Researcher: The target is a DUF2288 domain-containing protein from Gammaproteobacteria, and the binder is a nanobody aimed at a site made of helices, strands and loops.

Target sequence: MEEALSLRDRLNLETARIGWHELERYFAGGKVIHVDAALDLVEVATTIAEDNTHRLQQWLHAKQVAQLRDETAIGWANHHPDNLWAVVVAPWVLVQERLSP

Starting nanobody: QVQLQESGGGLVQPGGSLRLSCAASGFTFSSDKMYWVRQAPEKGLEWVSTILSNGNTTYYADSVKGRFTVSRDNAKNTLYLQMNSLKPEDAAQYYCAKGLWILDGHGFDYRGQGTQVTVSS

The predicted pose of the binder on its target:
């Protein structure tokens, strides 16, 4: 409120680990966006929040950003991965698997 | 082009049943999860139900759980919603939908024209 963080900084601070049990309700409503592990999750979130449709369309065309696929969701429901990170850009929940370096 | 056409709405007494259908074309129906949503007058769009492409995994809003059943026939490219024990609060325009509307790059809602369900008092 007093000192404004940039949008990117705010979204970075709001990025957190998520489990399938929390994600499932958003998946059921079609609100989960899967972000490729090679992309910067916060950059994608910022792009969506700024309504930058040209940049978003490039990722959609390349299939680097897409609605979470059923097969992937079923796999996560079975495996309970602990490497999922998410950030909310209402009404969307963006999720990414973070691979260990 | 994606086309969705809902049908089967009508007037029913409280406690009655209706079965909605959604005819789909212009995409690979068998590969996509499908949704039912509804909108009552002067209200926002409300999610009702989801069925995954496998036809076996389903989700329901709490307000309809136990009363509504979603199903699909992938050979006929058709989505169904069986609505039992209908209540006045279920009265709405019902739509089938697919996909991430805003992320398709067009800002379009991939849904049909809807079908009206009216529950008489």
């Amino acid at each position: 409120m007093e000192e404004a963080l940039s949008l990117r900084d705010r979204l970075n601070l709001e990025t957190a680990r998520i489990g399938w049990h929390e994600l499932e309700r958003y998946f059921a409503g079609g609100k989960v966006i899967h972000v490729d592990a090679a992309l910067d999750l916060v950059e994608v979130a910022t792009t969506i929040a700024e309504d930058n449709t040209h940049r978003l369309q490039q990722w959609l065309h390349a299939k680097q950003v897409a609605q979470l696929r059923d097969e992937t969701a079923i796999g996560w429901a079975n495996h309970h991965p602990d490497n999922l990170w998410a950030v909310v850009v209402a009404p969307w929940v963006l999720v990414q698997e973070r691979l260990s370096p | 082009q994606v086309q969705l056409q809902e049908s089967g709405g009508g007037l029913v007494q409280p406690g009655g049943s209706l079965r909605l259908s959604c005819a789909a074309s212009g995409f690979t129906f068998s590969s996509d999860k499908m949704y039912w949503v509804r909108q009552a007058p002067e209200k926002g769009l409300e999610w009702v139900s989801t069925i995954l492409s496998n036809g076996n995994t389903t989700y329901y809003a709490d307000s309809v759980k136990g009363r509504f059943t979603v199903s699909r026939d992938n050979a006929k490219n058709t989505l169904y919603l069986q609505m039992n024990s209908l209540k006045p609060e279920d009265a709405a325009q019902y739509y089938c939908a697919k996909g991430l509307w805003i992320l398709d790059g067009h800002g379009f809602d991939y849904r049909g024209q809807g079908t009206q369900v009216t529950v008489s008092s």

Modeller: The structures are computed, so every effect on binding is a prediction rather than a measurement. Numbering runs sequentially along each chain, not by an antibody scheme. Each trial changes the parent, meaning the best nanobody so far.

Researcher: In CDR2, L52 rests against target F27 and D70. What does L52N do?

Modeller: It is predicted to bind far worse. No reliable pose emerges, but a polar amide is probably a poor substitute for leucine beside an aromatic ring.

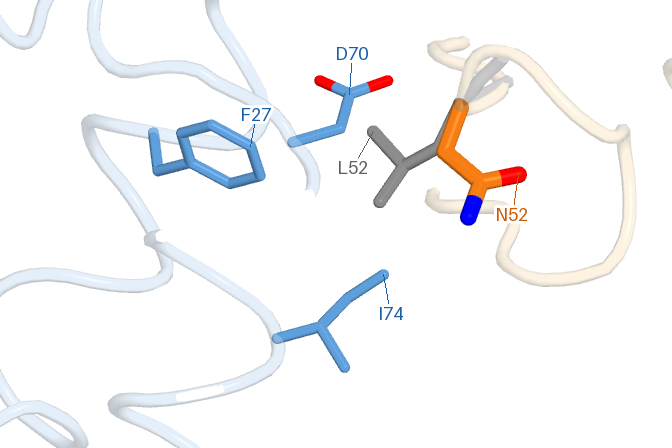
L52N overlaid on the parent's pose near target F27, D70 and I74, with the old side chain gray, the new orange and target residues blue. Here and below, any dashes link polar atoms that lie close in one sampled model; the text goes by what most predictions agree on, which may be fewer bonds.

Researcher: Y35 touches target G30 and hydrogen-bonds to Q67, while I102 meets target W92. What about Y35S with I102L?

Modeller: The pair is expected to reduce affinity sharply, and its placement is uncertain. Losing the tyrosine ring may matter, but the changes cannot be separated.

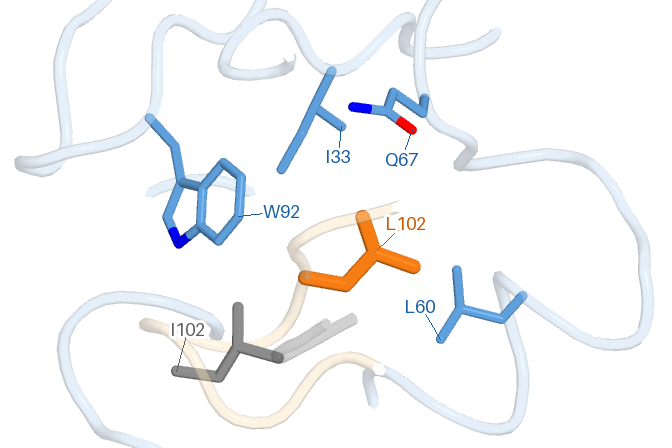
I102L near target I33, L60, Q67 and W92.

Researcher: In CDR3, L100 lies against target Q67 and W92. How does L100Y fare?

Modeller: It is predicted to be neutral, so the parent stays. Tyrosine keeps both contacts and hydrogen-bonds to the target backbone at G30 and K31, perhaps only repaying the cost of displacing water.

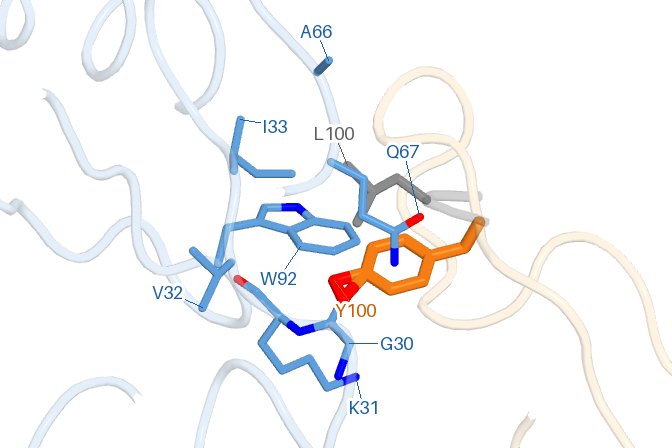
L100Y near target G30, K31, Q67 and W92.

Researcher: K33 in CDR1 touches target F27, hydrogen-bonds to the L68 backbone and forms a salt bridge with D70. Suppose K33N accompanies L100W?

Modeller: That variant is predicted to bind worse. N33 has only a hydrogen bond to target D70, W100 shifts to target K31, and binder S53 and Y59 lose hydrogen bonds. The missing charge is a plausible contributor.

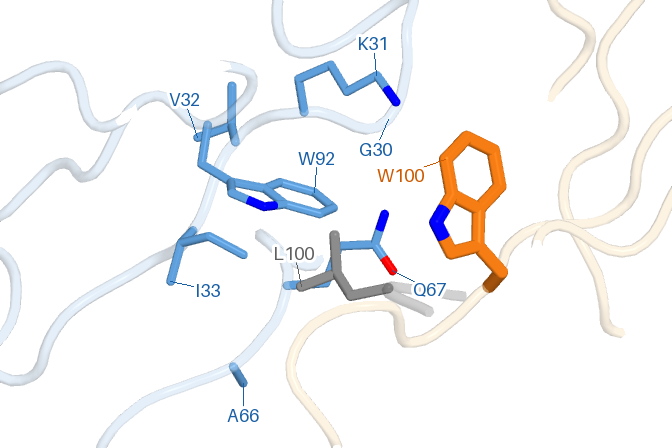
L100W near target K31, Q67 and W92.

Researcher: And K33R with H106D, where the CDR3 histidine has no steady target contact?

Modeller: Together they are expected to enhance affinity, and both carry forward. R33 preserves the salt bridge and backbone bond, D106 gains a backbone hydrogen bond with target K31, and binder W101 reaches target L60. Either change could be responsible.

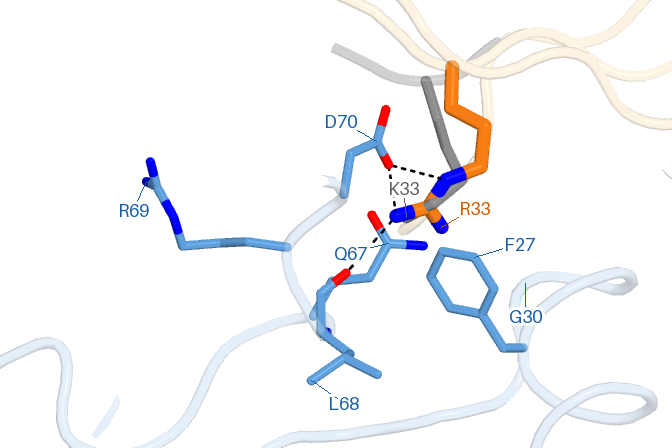
K33R near target F27, L68 and D70.

Researcher: In this parent, Y35 covers target G29 and G30, and L100 meets target Q67. What follows from Y35Q with L100I?

Modeller: The combination is predicted to be strongly deleterious. Both new side chains merely graze the target, and binder D106 loses its bond. Glutamine may be unable to cover the glycines as a flat ring does, though isoleucine could share the blame.

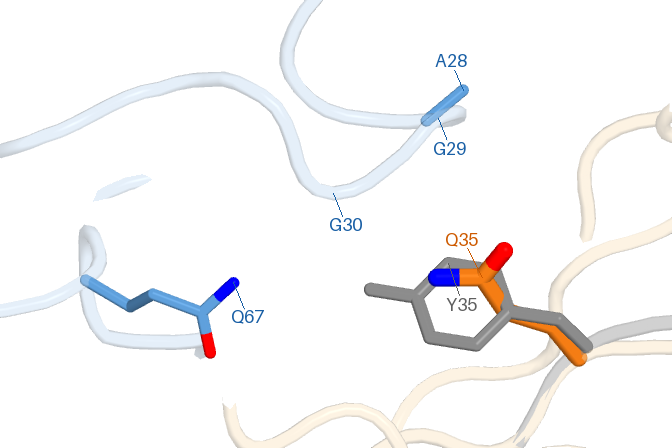
Y35Q near target A28, G29, G30 and Q67.

Researcher: R33 engages target F27, L68 and D70. What does R33N do alone?

Modeller: It is predicted to bind much worse. Asparagine retains just a hydrogen bond to D70, and binder S53 loses its bonds to that aspartate. A long, positive side chain appears to support this whole network.

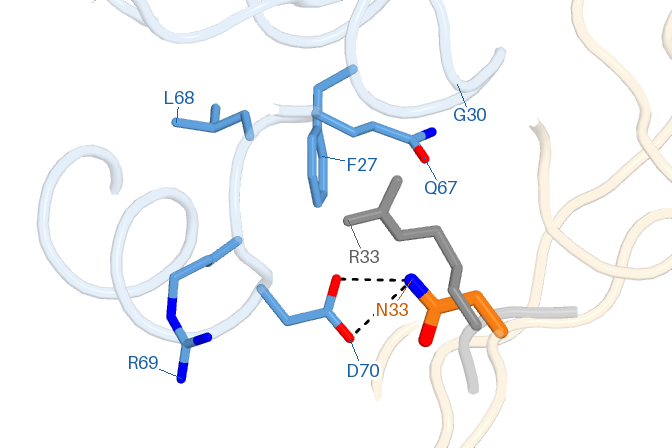
R33N near target F27, L68 and D70.

Researcher: T57 in CDR2 only brushes target I74. What about T57M?

Modeller: That change is expected to reduce affinity. Methionine settles against I74, but binder W101 and I102 lose contact with target L60 and I48, respectively. The local gain may come at the expense of CDR3's fit.

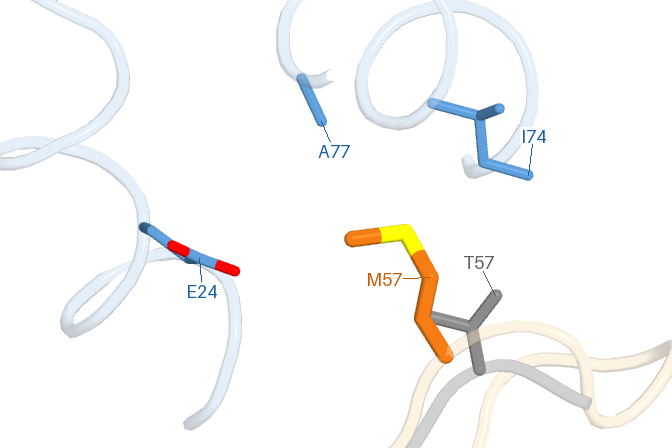
T57M near target E24, I74 and A77.

Researcher: W101 contacts target L60, A66 and Q67, while G107 skims target K31 and W92. How do W101D and G107P fare together?

Modeller: They are predicted to be beneficial, giving a new parent. P107 nestles against target G30 and W92, although D101 hardly reaches W92 and binder D106 loses its bond. Proline may stiffen CDR3 while adding nonpolar contact, but its contribution is not isolated.

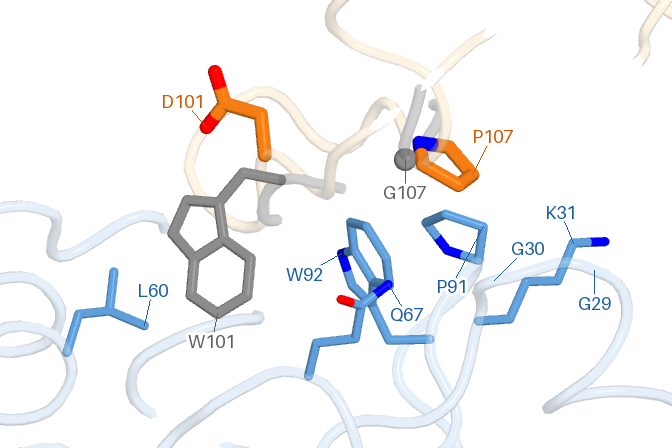
W101D and G107P near target G30, L60, Q67 and W92.

Researcher: L52 now touches target F27, D70 and I74, and Y59 lies along target E24, F27 and A28. What of L52Y with Y59H?

Modeller: This design is predicted to bind worse. Y52 keeps the same partners, while H59 loses F27. The smaller ring may cover that patch less well, or tyrosine may crowd position 52.

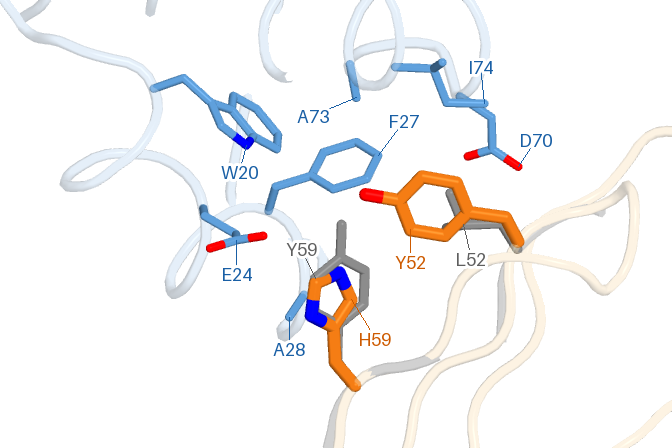
L52Y and Y59H near target E24, F27, A28, D70 and I74.

Researcher: R33 still bridges to target D70, and F108 in CDR3 grazes target G29. What happens with R33K and F108Y?

Modeller: Affinity is expected to stay about level, and neither is kept. Lysine reproduces arginine's contacts, and Y108 hydrogen-bonds to the G29 backbone. Either positive residue seems workable, unless the changes offset each other.

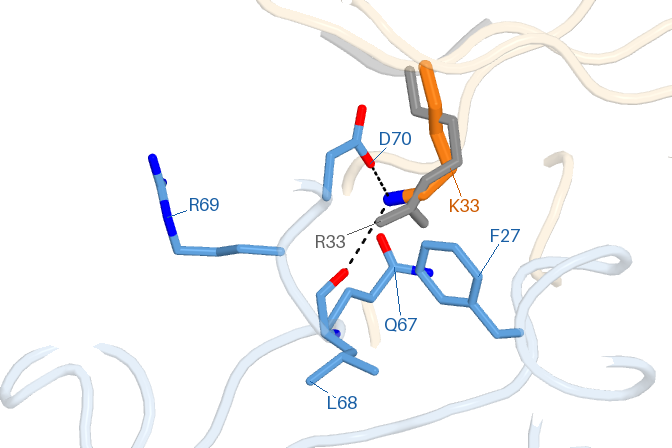
R33K near target F27, L68 and D70.

Researcher: N54 in CDR2 makes only slight contact with target I74, as F108 does with target G29. And N54V with F108E?

Modeller: The pair is predicted to be deleterious. V54 sits against I74, but E108 has no steady target partner. Replacing an aromatic ring with a charge might unsettle CDR3, though either change could be at fault.

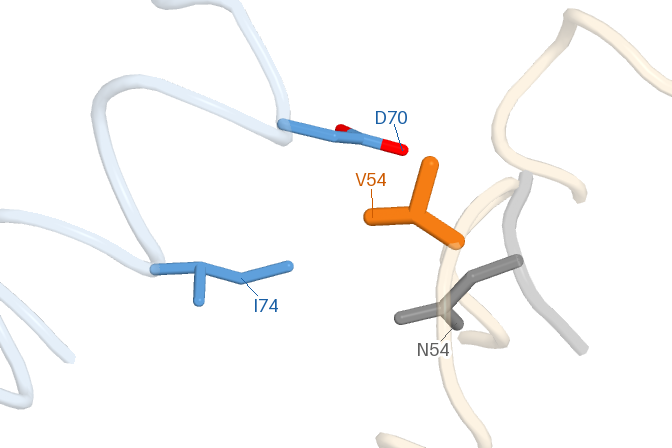
N54V near target D70 and I74.

Researcher: Y35 rests on target G30, and L103 on the helical target residues T53, L56 and L60. What about Y35W with L103F?

Modeller: They are expected to reduce affinity greatly. Yet the old contacts persist, W35 hydrogen-bonds to the target A28 backbone, and F103 adds target Q57. The contacts do not explain this result.

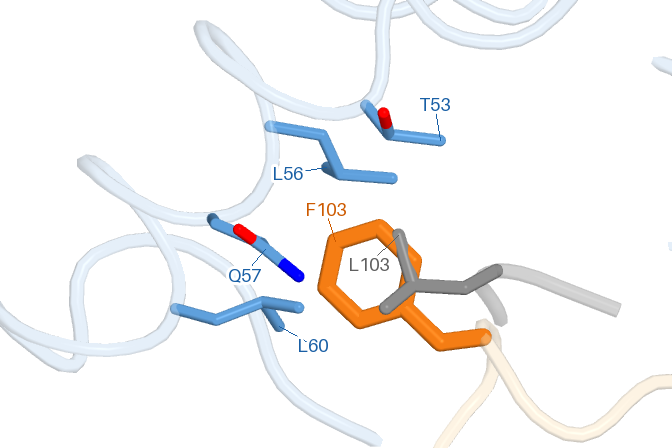
L103F near target T53, L56, Q57 and L60.

Researcher: Consider R33N with Y59W. The arginine holds target F27, L68 and D70, and the tyrosine meets target E24, F27 and A28.

Modeller: That variant is predicted to bind far worse. W59 keeps its neighbors and hydrogen-bonds to E24, but the salt bridge disappears, and binder W47 and S53 each lose a hydrogen bond. Given its effect alone, R33N is the likelier cause.

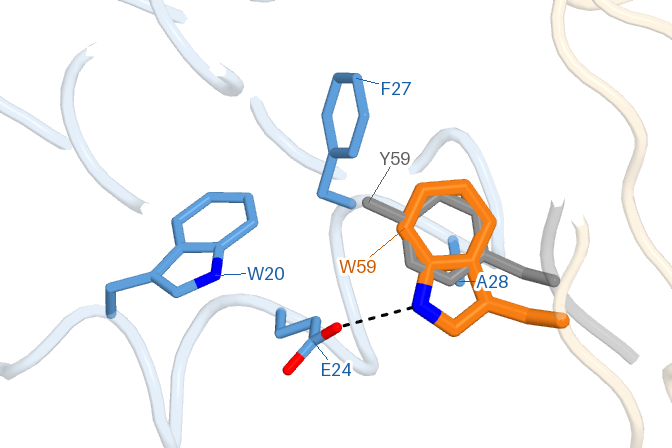
Y59W near target W20, E24, F27 and A28.

Researcher: L100 touches target Q67 and W92 here. What does L100Y do in this parent?

Modeller: Again it is predicted to be neutral, and leucine stays. Tyrosine meets the same residues, and binder I102 gains target A66. The ring apparently fits without offering an advantage.

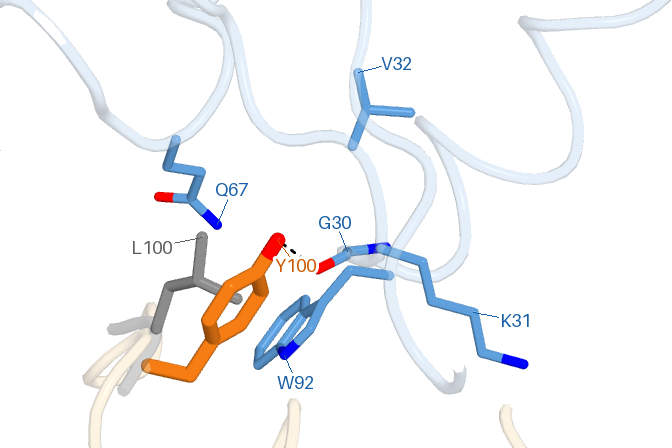
L100Y near target G30, K31, Q67 and W92.

Researcher: How about R33A, at the position facing target F27, L68 and D70?

Modeller: Alanine is expected to reduce affinity. Only a backbone hydrogen bond with D70 remains there, again suggesting that charge and reach matter. Asparagine's predicted penalty is larger, albeit in another parent, so length alone is probably not the explanation.

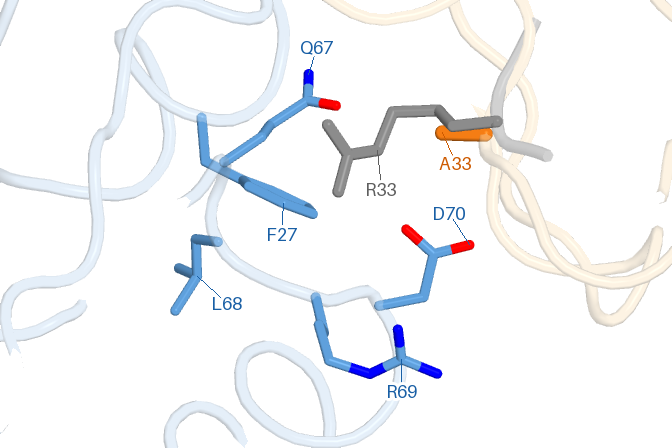
R33A near target F27, L68 and D70.

Researcher: And L100M, replacing the leucine beside target Q67 and W92?

Modeller: It is predicted to bind better and is kept. Methionine retains both contacts and adds target I33, while binder I102 gains target L60 and A66. A flexible, unbranched chain probably follows this surface more closely than leucine or a rigid ring.

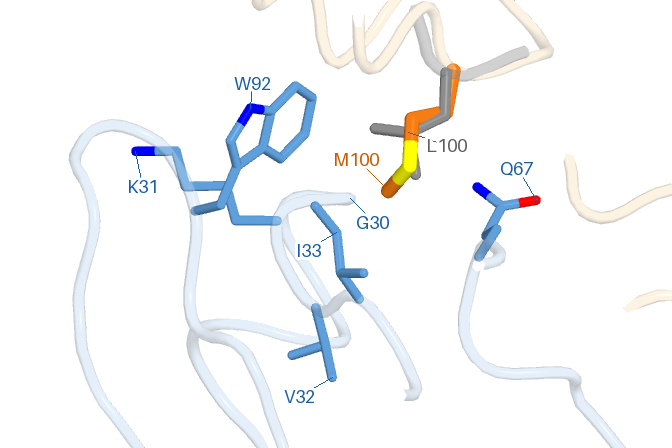
L100M near target I33, Q67 and W92.

Researcher: Which design is best overall?

Modeller: The one carrying K33R, L100M, W101D, H106D and G107P. It is predicted to bind far better than the start, with a confidently modelled interface.

Final nanobody: QVQLQESGGGLVQPGGSLRLSCAASGFTFSSDRMYWVRQAPEKGLEWVSTILSNGNTTYYADSVKGRFTVSRDNAKNTLYLQMNSLKPEDAAQYYCAKGMDILDGDPFDYRGQGTQVTVSS

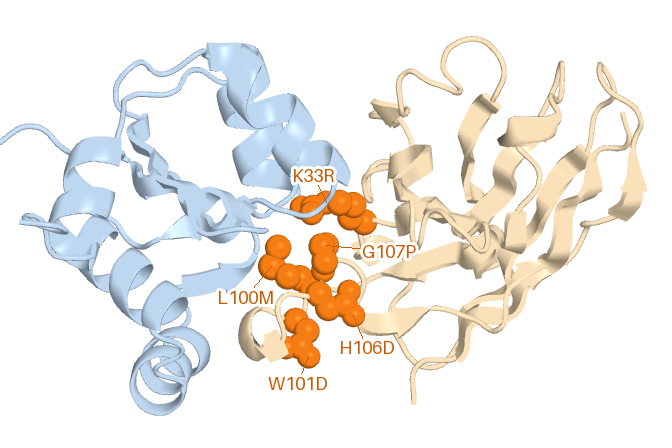
The final complex, with the target pale blue, the binder pale orange and side chains differing from the start as orange spheres.

Researcher: What does this target want from a binder?

Modeller: The predictions favor arginine or lysine at binder position 33, pairing with target D70 alongside binder S53. They favor keeping L52 and Y59 around target F27, and Y35 over target G30. Binder W47 and T50 hydrogen-bond to the target A28 backbone, though neither is varied.

In CDR3, they favor flexible, nonpolar methionine at 100, and D101 with P107 as a pair, placing methionine and proline against target W92. Aliphatic I102 and L103 cover the patch around target L60.

They disfavor short, neutral residues at binder position 33, asparagine at 52 and methionine at 57. Every replacement of Y35 is also predicted to bind far worse, though each comes with a second change. Extra contacts or hydrogen bonds alone do not guarantee better predicted affinity.